# Mutating a minibinder against an Asp23/Gls24 family protein

Target sequence: MSSINPQPHLIDGVDVPGVAEAVRACPGVADLDEGLAGSVVSYLPGSRVPGVRVDAERVTVQIRAQWGVPVAELGRHVRAAVSPLVGGRTVDVVVSDIDTPASDGADSPGAG

Starting binder sequence: PRRLRLNLIQREDIVPTPDYNPVAEKTKDGRYTLEVPASADLWFSLDGNTATLTIRYFNLDTGEIVTVKFTFTLDDLDQ

The target is an Asp23/Gls24 family envelope stress response protein from Actinomycetes, and the minibinder has 79 residues. The site centres on the target's largely extended stretch from T90 to D99, which mixes nonpolar side chains with the acidic D92, D97 and D99. Around it lie the target's helical residues V71, A72, G75, R76 and R79, strand residues R58 and R64, and loop residues including L36, W67, T100 and G112.

All structures and effects reported here are computed, not measured. Each step applies one mutation to the running best, initially the starting design, which has no reliably predicted position on the target.

## Step 1: L46→P

For this binder, L46→P is predicted to hinder binding. Neither version is placed with confidence, so contacts cannot explain the result. Position 46 lies in the binder's fifth strand, which proline may disrupt because it restricts the backbone and lacks an amide hydrogen. Leucine stays.

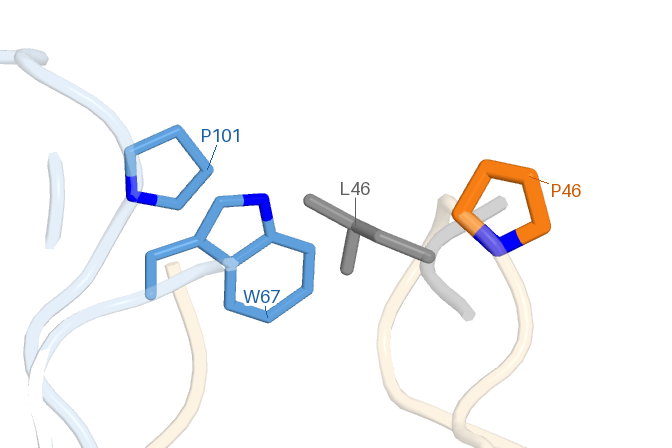
L46→P near target W67 and P101, with the old side chain in gray, the new one in orange and target residues in blue. These views use one predicted model apiece and draw its polar contacts as dashes; the description keeps to bonds found in a majority of the models.

## Step 2: R3→L

For the R3→L variant, the predicted strength of binding shrinks. The first strand loses a positive charge, which could be useful against an acidic stretch of target, but the binding mode is too uncertain to confirm this. The mutation is dropped.

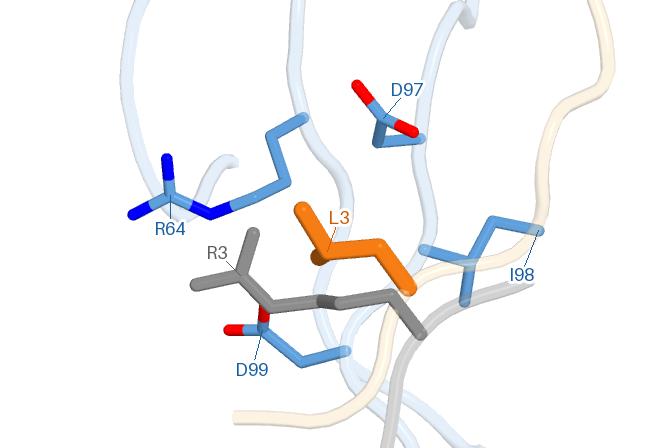
R3→L shown with target R64, D97, I98 and D99.

## Step 3: Q10→R

As a result of Q10→R, computed affinity toward the target falls. A neutral amide in the second strand becomes a longer, positively charged side chain. With no dependable complex for either version, the cause is unresolved, and glutamine remains.

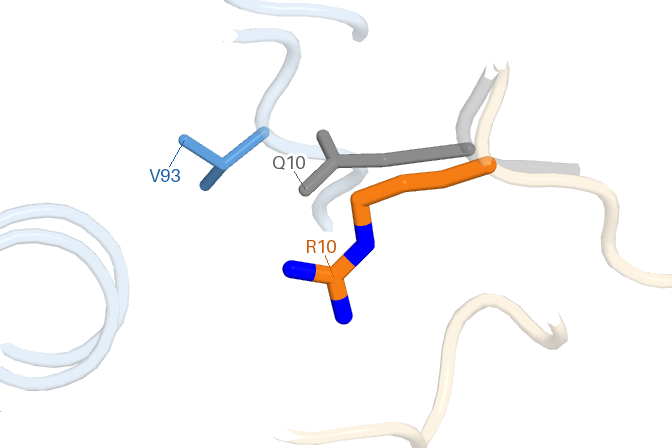
Q10→R beside target V93, with the old binder superimposed on the new pose.

## Step 4: W43→Q

W43→Q, compared with the running best, is predicted to roughly preserve affinity for the target. Exchanging a large aromatic ring in the fifth strand for a polar amide leaves the binder's placement unsettled. The mutation offers no clear advantage and is not adopted.

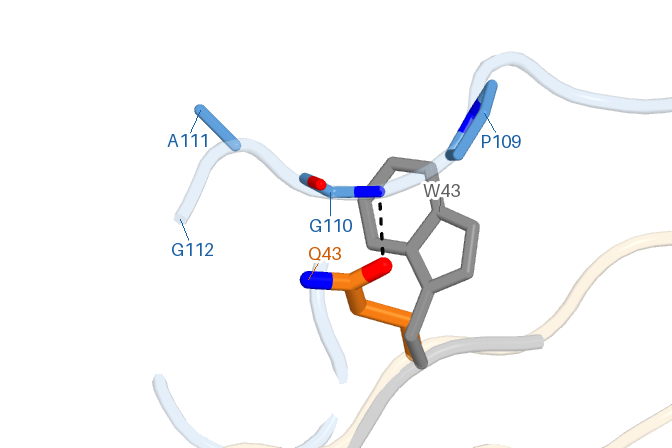
W43→Q alongside target P109, G110, A111 and G112.

## Step 5: L8→M

There is reason to expect that L8→M makes binding to the target weaker. Methionine keeps this second-strand position nonpolar but is unbranched and more flexible. No trustworthy contacts are available to account for the decline, and leucine is retained.

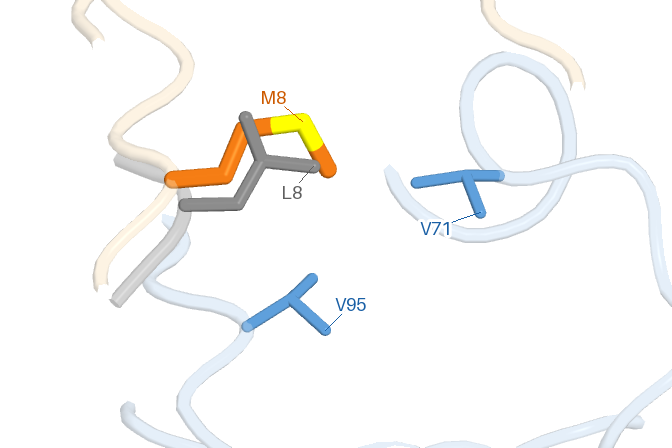
L8→M next to target V71 and V95.

## Step 6: D41→Y

If the binder is given D41→Y, it is expected to bind the target worse. A small acidic residue in the fifth strand becomes a bulky, neutral aromatic one. Both complexes are too uncertain to interpret, and the starting design remains the running best.

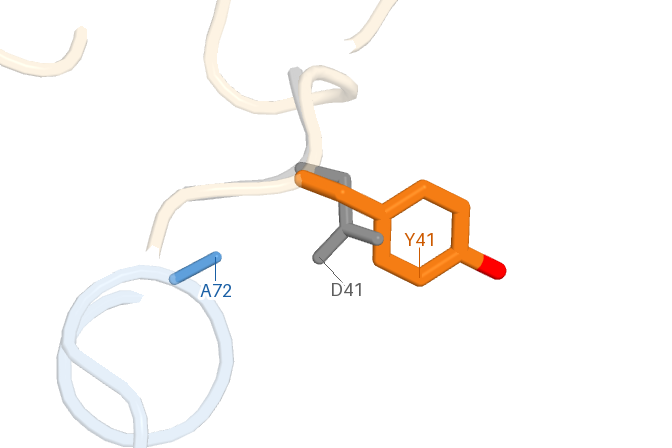
D41→Y shown with target A72.

## Step 7: L74→V

For this binder, L74→V is predicted to help binding. The complex now has a confident arrangement, in which the smaller loop residue only grazes target T100. So light a contact hardly explains the gain; the shorter side chain may instead let neighbouring parts of the binder settle against the target. This variant becomes the running best.

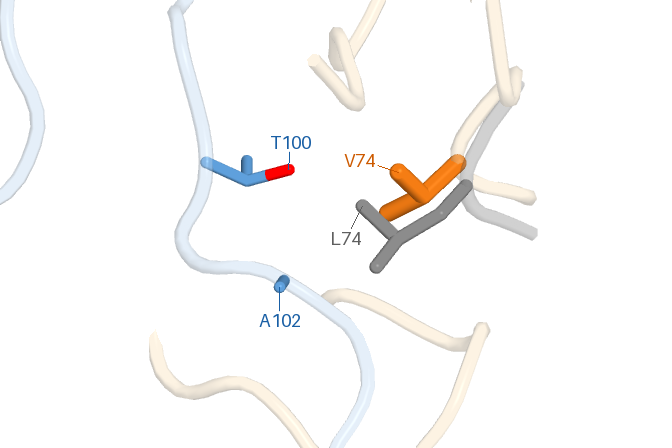
L74→V near target T100 and A102.

## Step 8: R11→L

For the R11→L variant, modelled binding strength shrinks sharply. Binder R11, in the second strand, rests against target D92 and forms a salt bridge with it, despite the like charge of target R58 nearby. Leucine cannot pair with an acid, and the variant loses its well-defined placement. The salt bridge appears to be an anchor, and arginine stays.

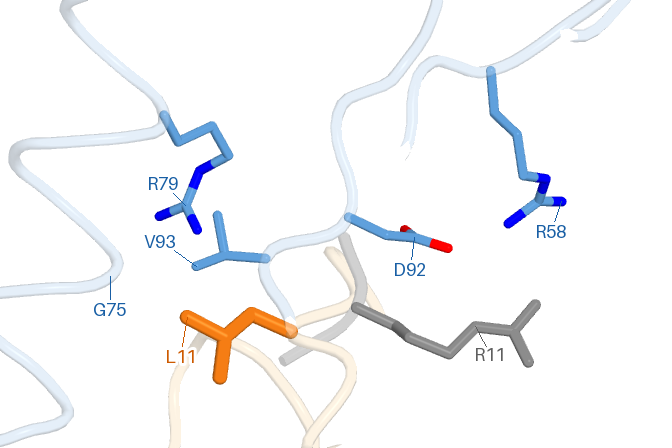
R11→L among target R58, R79, D92 and V93, with the variant superimposed on the earlier design's pose.

## Step 9: R31→A

As a result of R31→A, predicted affinity toward the target declines. From the fourth strand, binder R31 lies against target L36 and hydrogen-bonds to the backbone of target S96. Alanine has neither the reach nor the polar tip for this, which may be why the complex becomes uncertain. The mutation is discarded.

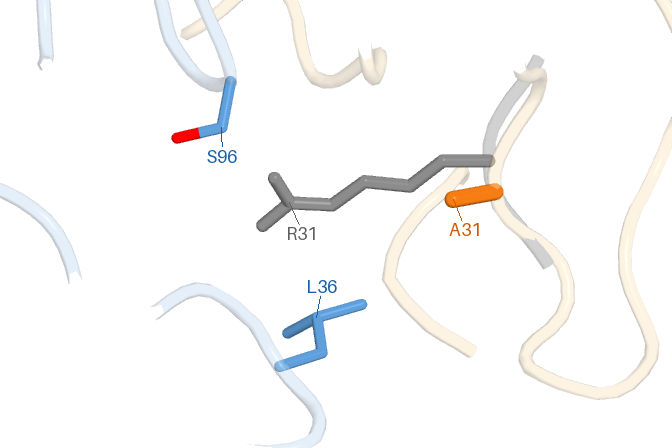
R31→A beside target L36 and S96.

## Step 10: L6→Y

L6→Y, compared with the running best, is predicted to reduce affinity greatly. Binder L6 sits in a loop, sharing a backbone hydrogen bond with target S96 while its side chain meets target I98. With tyrosine, no reliable arrangement emerges. The larger, hydroxyl-bearing ring probably fits this nonpolar spot poorly, and leucine is kept.

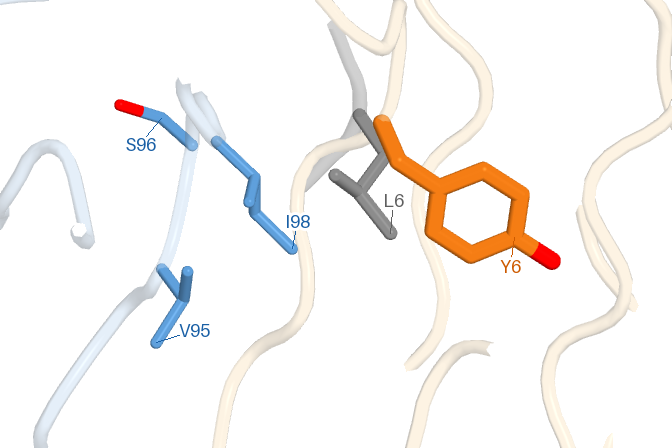
L6→Y shown with target V95, S96 and I98.

## Step 11: R2→N

There is reason to expect that R2→N weakens binding. This loop position keeps its backbone hydrogen bonds to target T100, but the shorter side chain loses the bond to the backbone of target P101. Elsewhere, binder R5 gains contact with target D97, and binder E12 loses its salt bridge to target R79. Which change matters is unclear, and the mutation is not carried forward.

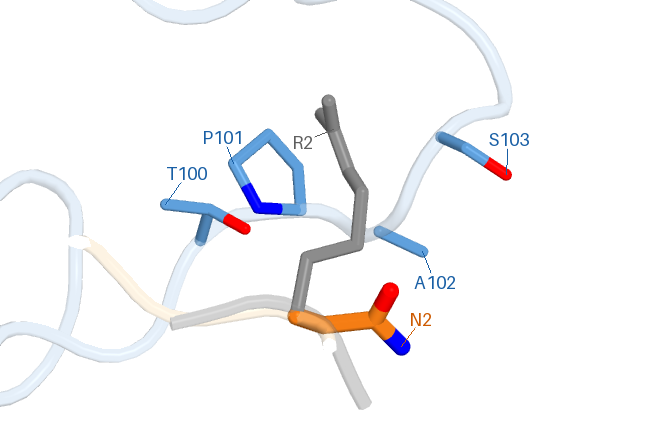
R2→N alongside target T100, P101, A102 and S103.

## Step 12: L6→T

If the binder is given L6→T, it is predicted to bind the target worse. Leucine's contacts with target S96 and I98 again give way to an uncertain complex. Since both a smaller and a larger hydroxyl-bearing residue fare worse, the position seems to prefer a medium-sized, fully nonpolar side chain. Leucine remains.

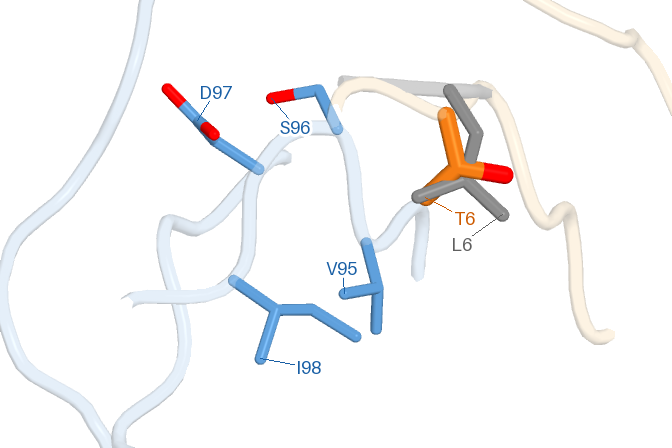
L6→T near target V95, S96, D97 and I98.

## Step 13: E12→Q

For this binder, E12→Q is predicted to help binding greatly. The loop residue gives up its salt bridge with target R79 but still touches that arginine and hydrogen-bonds to the backbone of target V91. It adds contact with target T90 and a bond from its own backbone to target D92. Removing a negative charge near D92 plausibly lets the loop sit more snugly.

Farther away, binder R3, L4 and R5 gain contact with target D99, T100 and D97, respectively. Binder L4 and F44 part from target I98 and V71, and binder R31 loses its bond to target S96. The mutation joins L74→V in the running best.

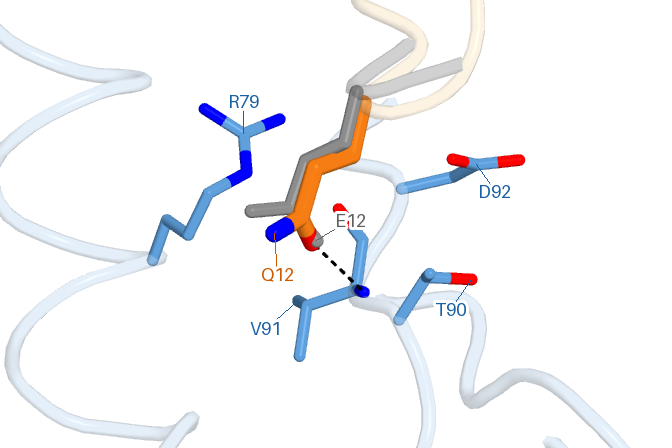
E12→Q among target R79, T90, V91 and D92.

## Step 14: Q10→F

For the Q10→F variant, the computed strength of binding shrinks steeply. Position 10 keeps its backbone hydrogen bonds to target R79 and V93, and the ring adds contacts with target V71, A72, V93 and V95. Among other shifts, however, binder L42 loses its backbone bonds with target V71 and A72. The ring may wedge the fifth strand away from the target helix, costing more than the new nonpolar contact supplies. Glutamine stays.

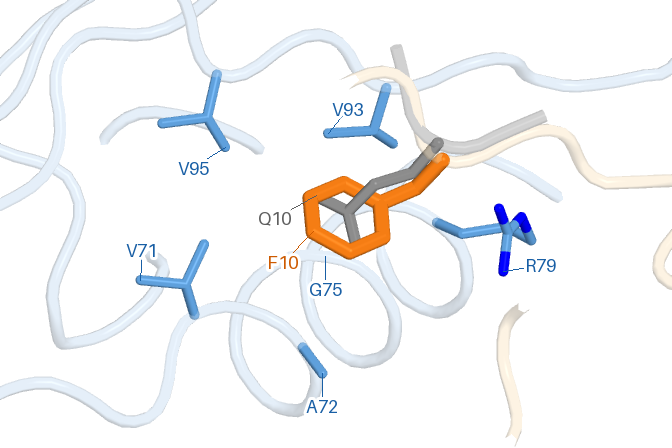
Q10→F shown with target V71, A72, R79, V93 and V95.

## Step 15: S45→T

As a result of S45→T, much predicted affinity is lost. Either side chain at this fifth-strand position only brushes target W67, so the local contact does not explain the drop. Some contacts form elsewhere, but binder L4 leaves target T100, and binder L42 again loses its backbone bonds with target V71 and A72. The added methyl group may shift the strand. Serine is retained.

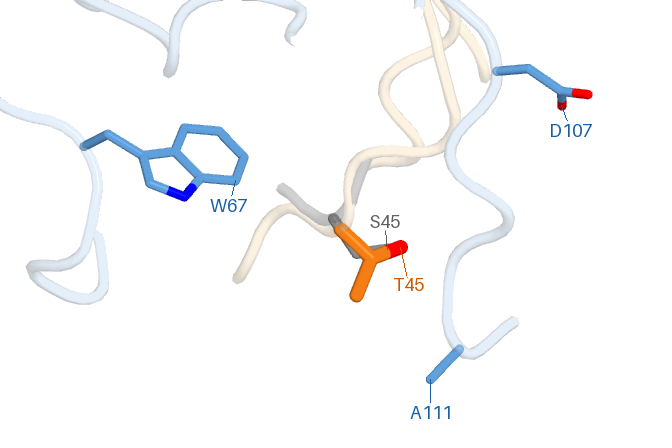
S45→T near target W67, D107 and A111.

## Step 16: L42→A

L42→A, compared with the running best, is predicted to enhance affinity for the target. Alanine gives up leucine's side-chain contacts with target V71 and A72 while preserving the fifth strand's backbone bonds to both. Binder Q10 now hydrogen-bonds to the backbone of target V71, and binder F44 and L4 regain contact with target V71 and I98, respectively. Less bulk seems to allow a closer fit against the helix, and the mutation is carried forward.

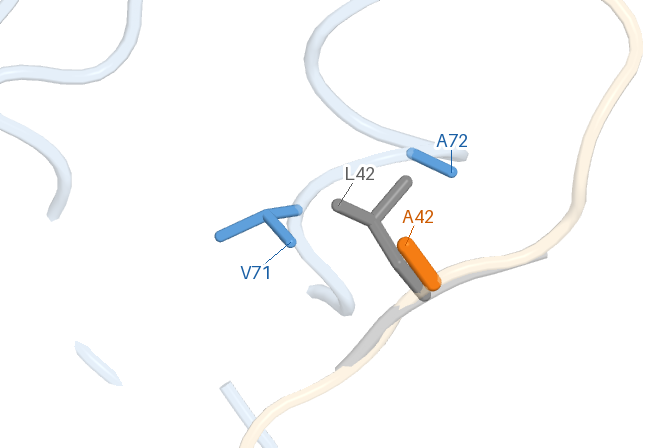
L42→A beside target V71 and A72.

## Step 17: Q10→I

There is reason to expect that Q10→I makes binding weaker. Isoleucine keeps the backbone pairing with target V93 and leans against that residue, but the hydrogen bonds to target V71 and R79 disappear. Among other changes, binder W43 loses contact with target A111, and binder F44 its backbone bond with target G112. Together with the arginine and phenylalanine results, this suggests that a slim, neutral, polar side chain suits position 10. The mutation is dropped.

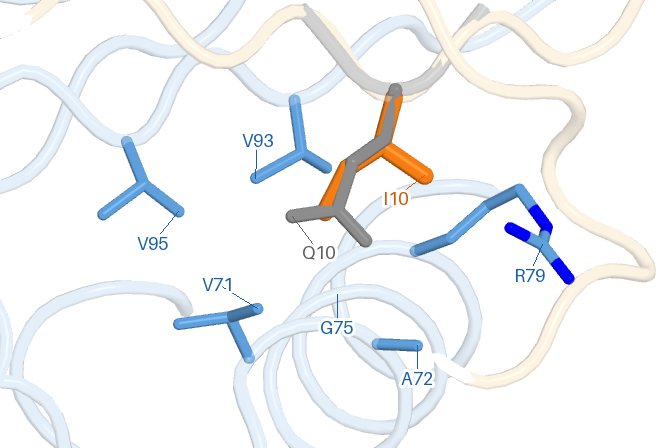
Q10→I among target V71, A72, R79, V93 and V95.

## The final design and what the target favors

The best design overall carries L74→V, E12→Q and L42→A. It has a confidently modelled interface and is predicted to bind far better than the starting design.

Final binder sequence: PRRLRLNLIQRQDIVPTPDYNPVAEKTKDGRYTLEVPASADAWFSLDGNTATLTIRYFNLDTGEIVTVKFTFTVDDLDQ

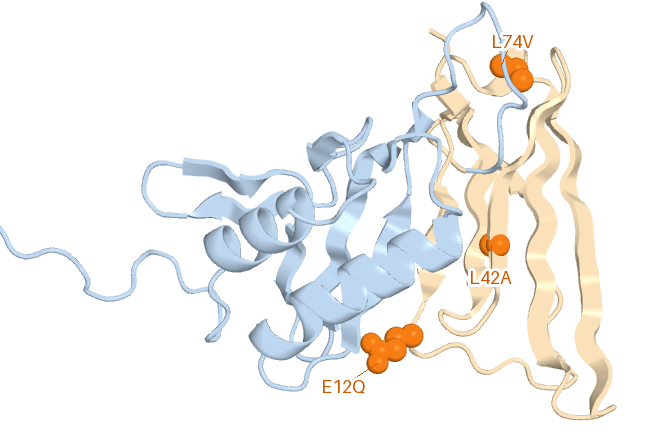
The whole final complex, with the target in pale blue, the binder in pale orange and the side chains that differ from the start as orange spheres.

The predictions favor a binder that pairs its backbone with the target's extended stretch: binder R2, L4, L6, L8 and Q10 bond to target T100, I98, S96, V95 and V93, respectively. Arginines along this segment complement the target's acids, with binder R3 and R5 engaging D97, R3 also reaching D99, and R11 pairing with D92. Leucine is preferred to the alternatives tried at binder positions 6 and 8, neutral glutamine at 10 and 12, and arginine at 2 and 31.

The binder's fifth strand supplies another grip. Its acidic D41 pairs with target R76, its small A42 bonds through the backbone to target V71 and A72, and its nonpolar F44 and L46 cover target W67. At the edge of the interface, binder position 74 favors valine over leucine.

The predictions argue against removing the binder's interface arginines, placing an acid at position 12, or putting proline at 46. They also disfavor extra bulk at binder positions 10, 42 and 45, where preserving hydrogen bonds to the target helix appears to matter more than adding nonpolar contact.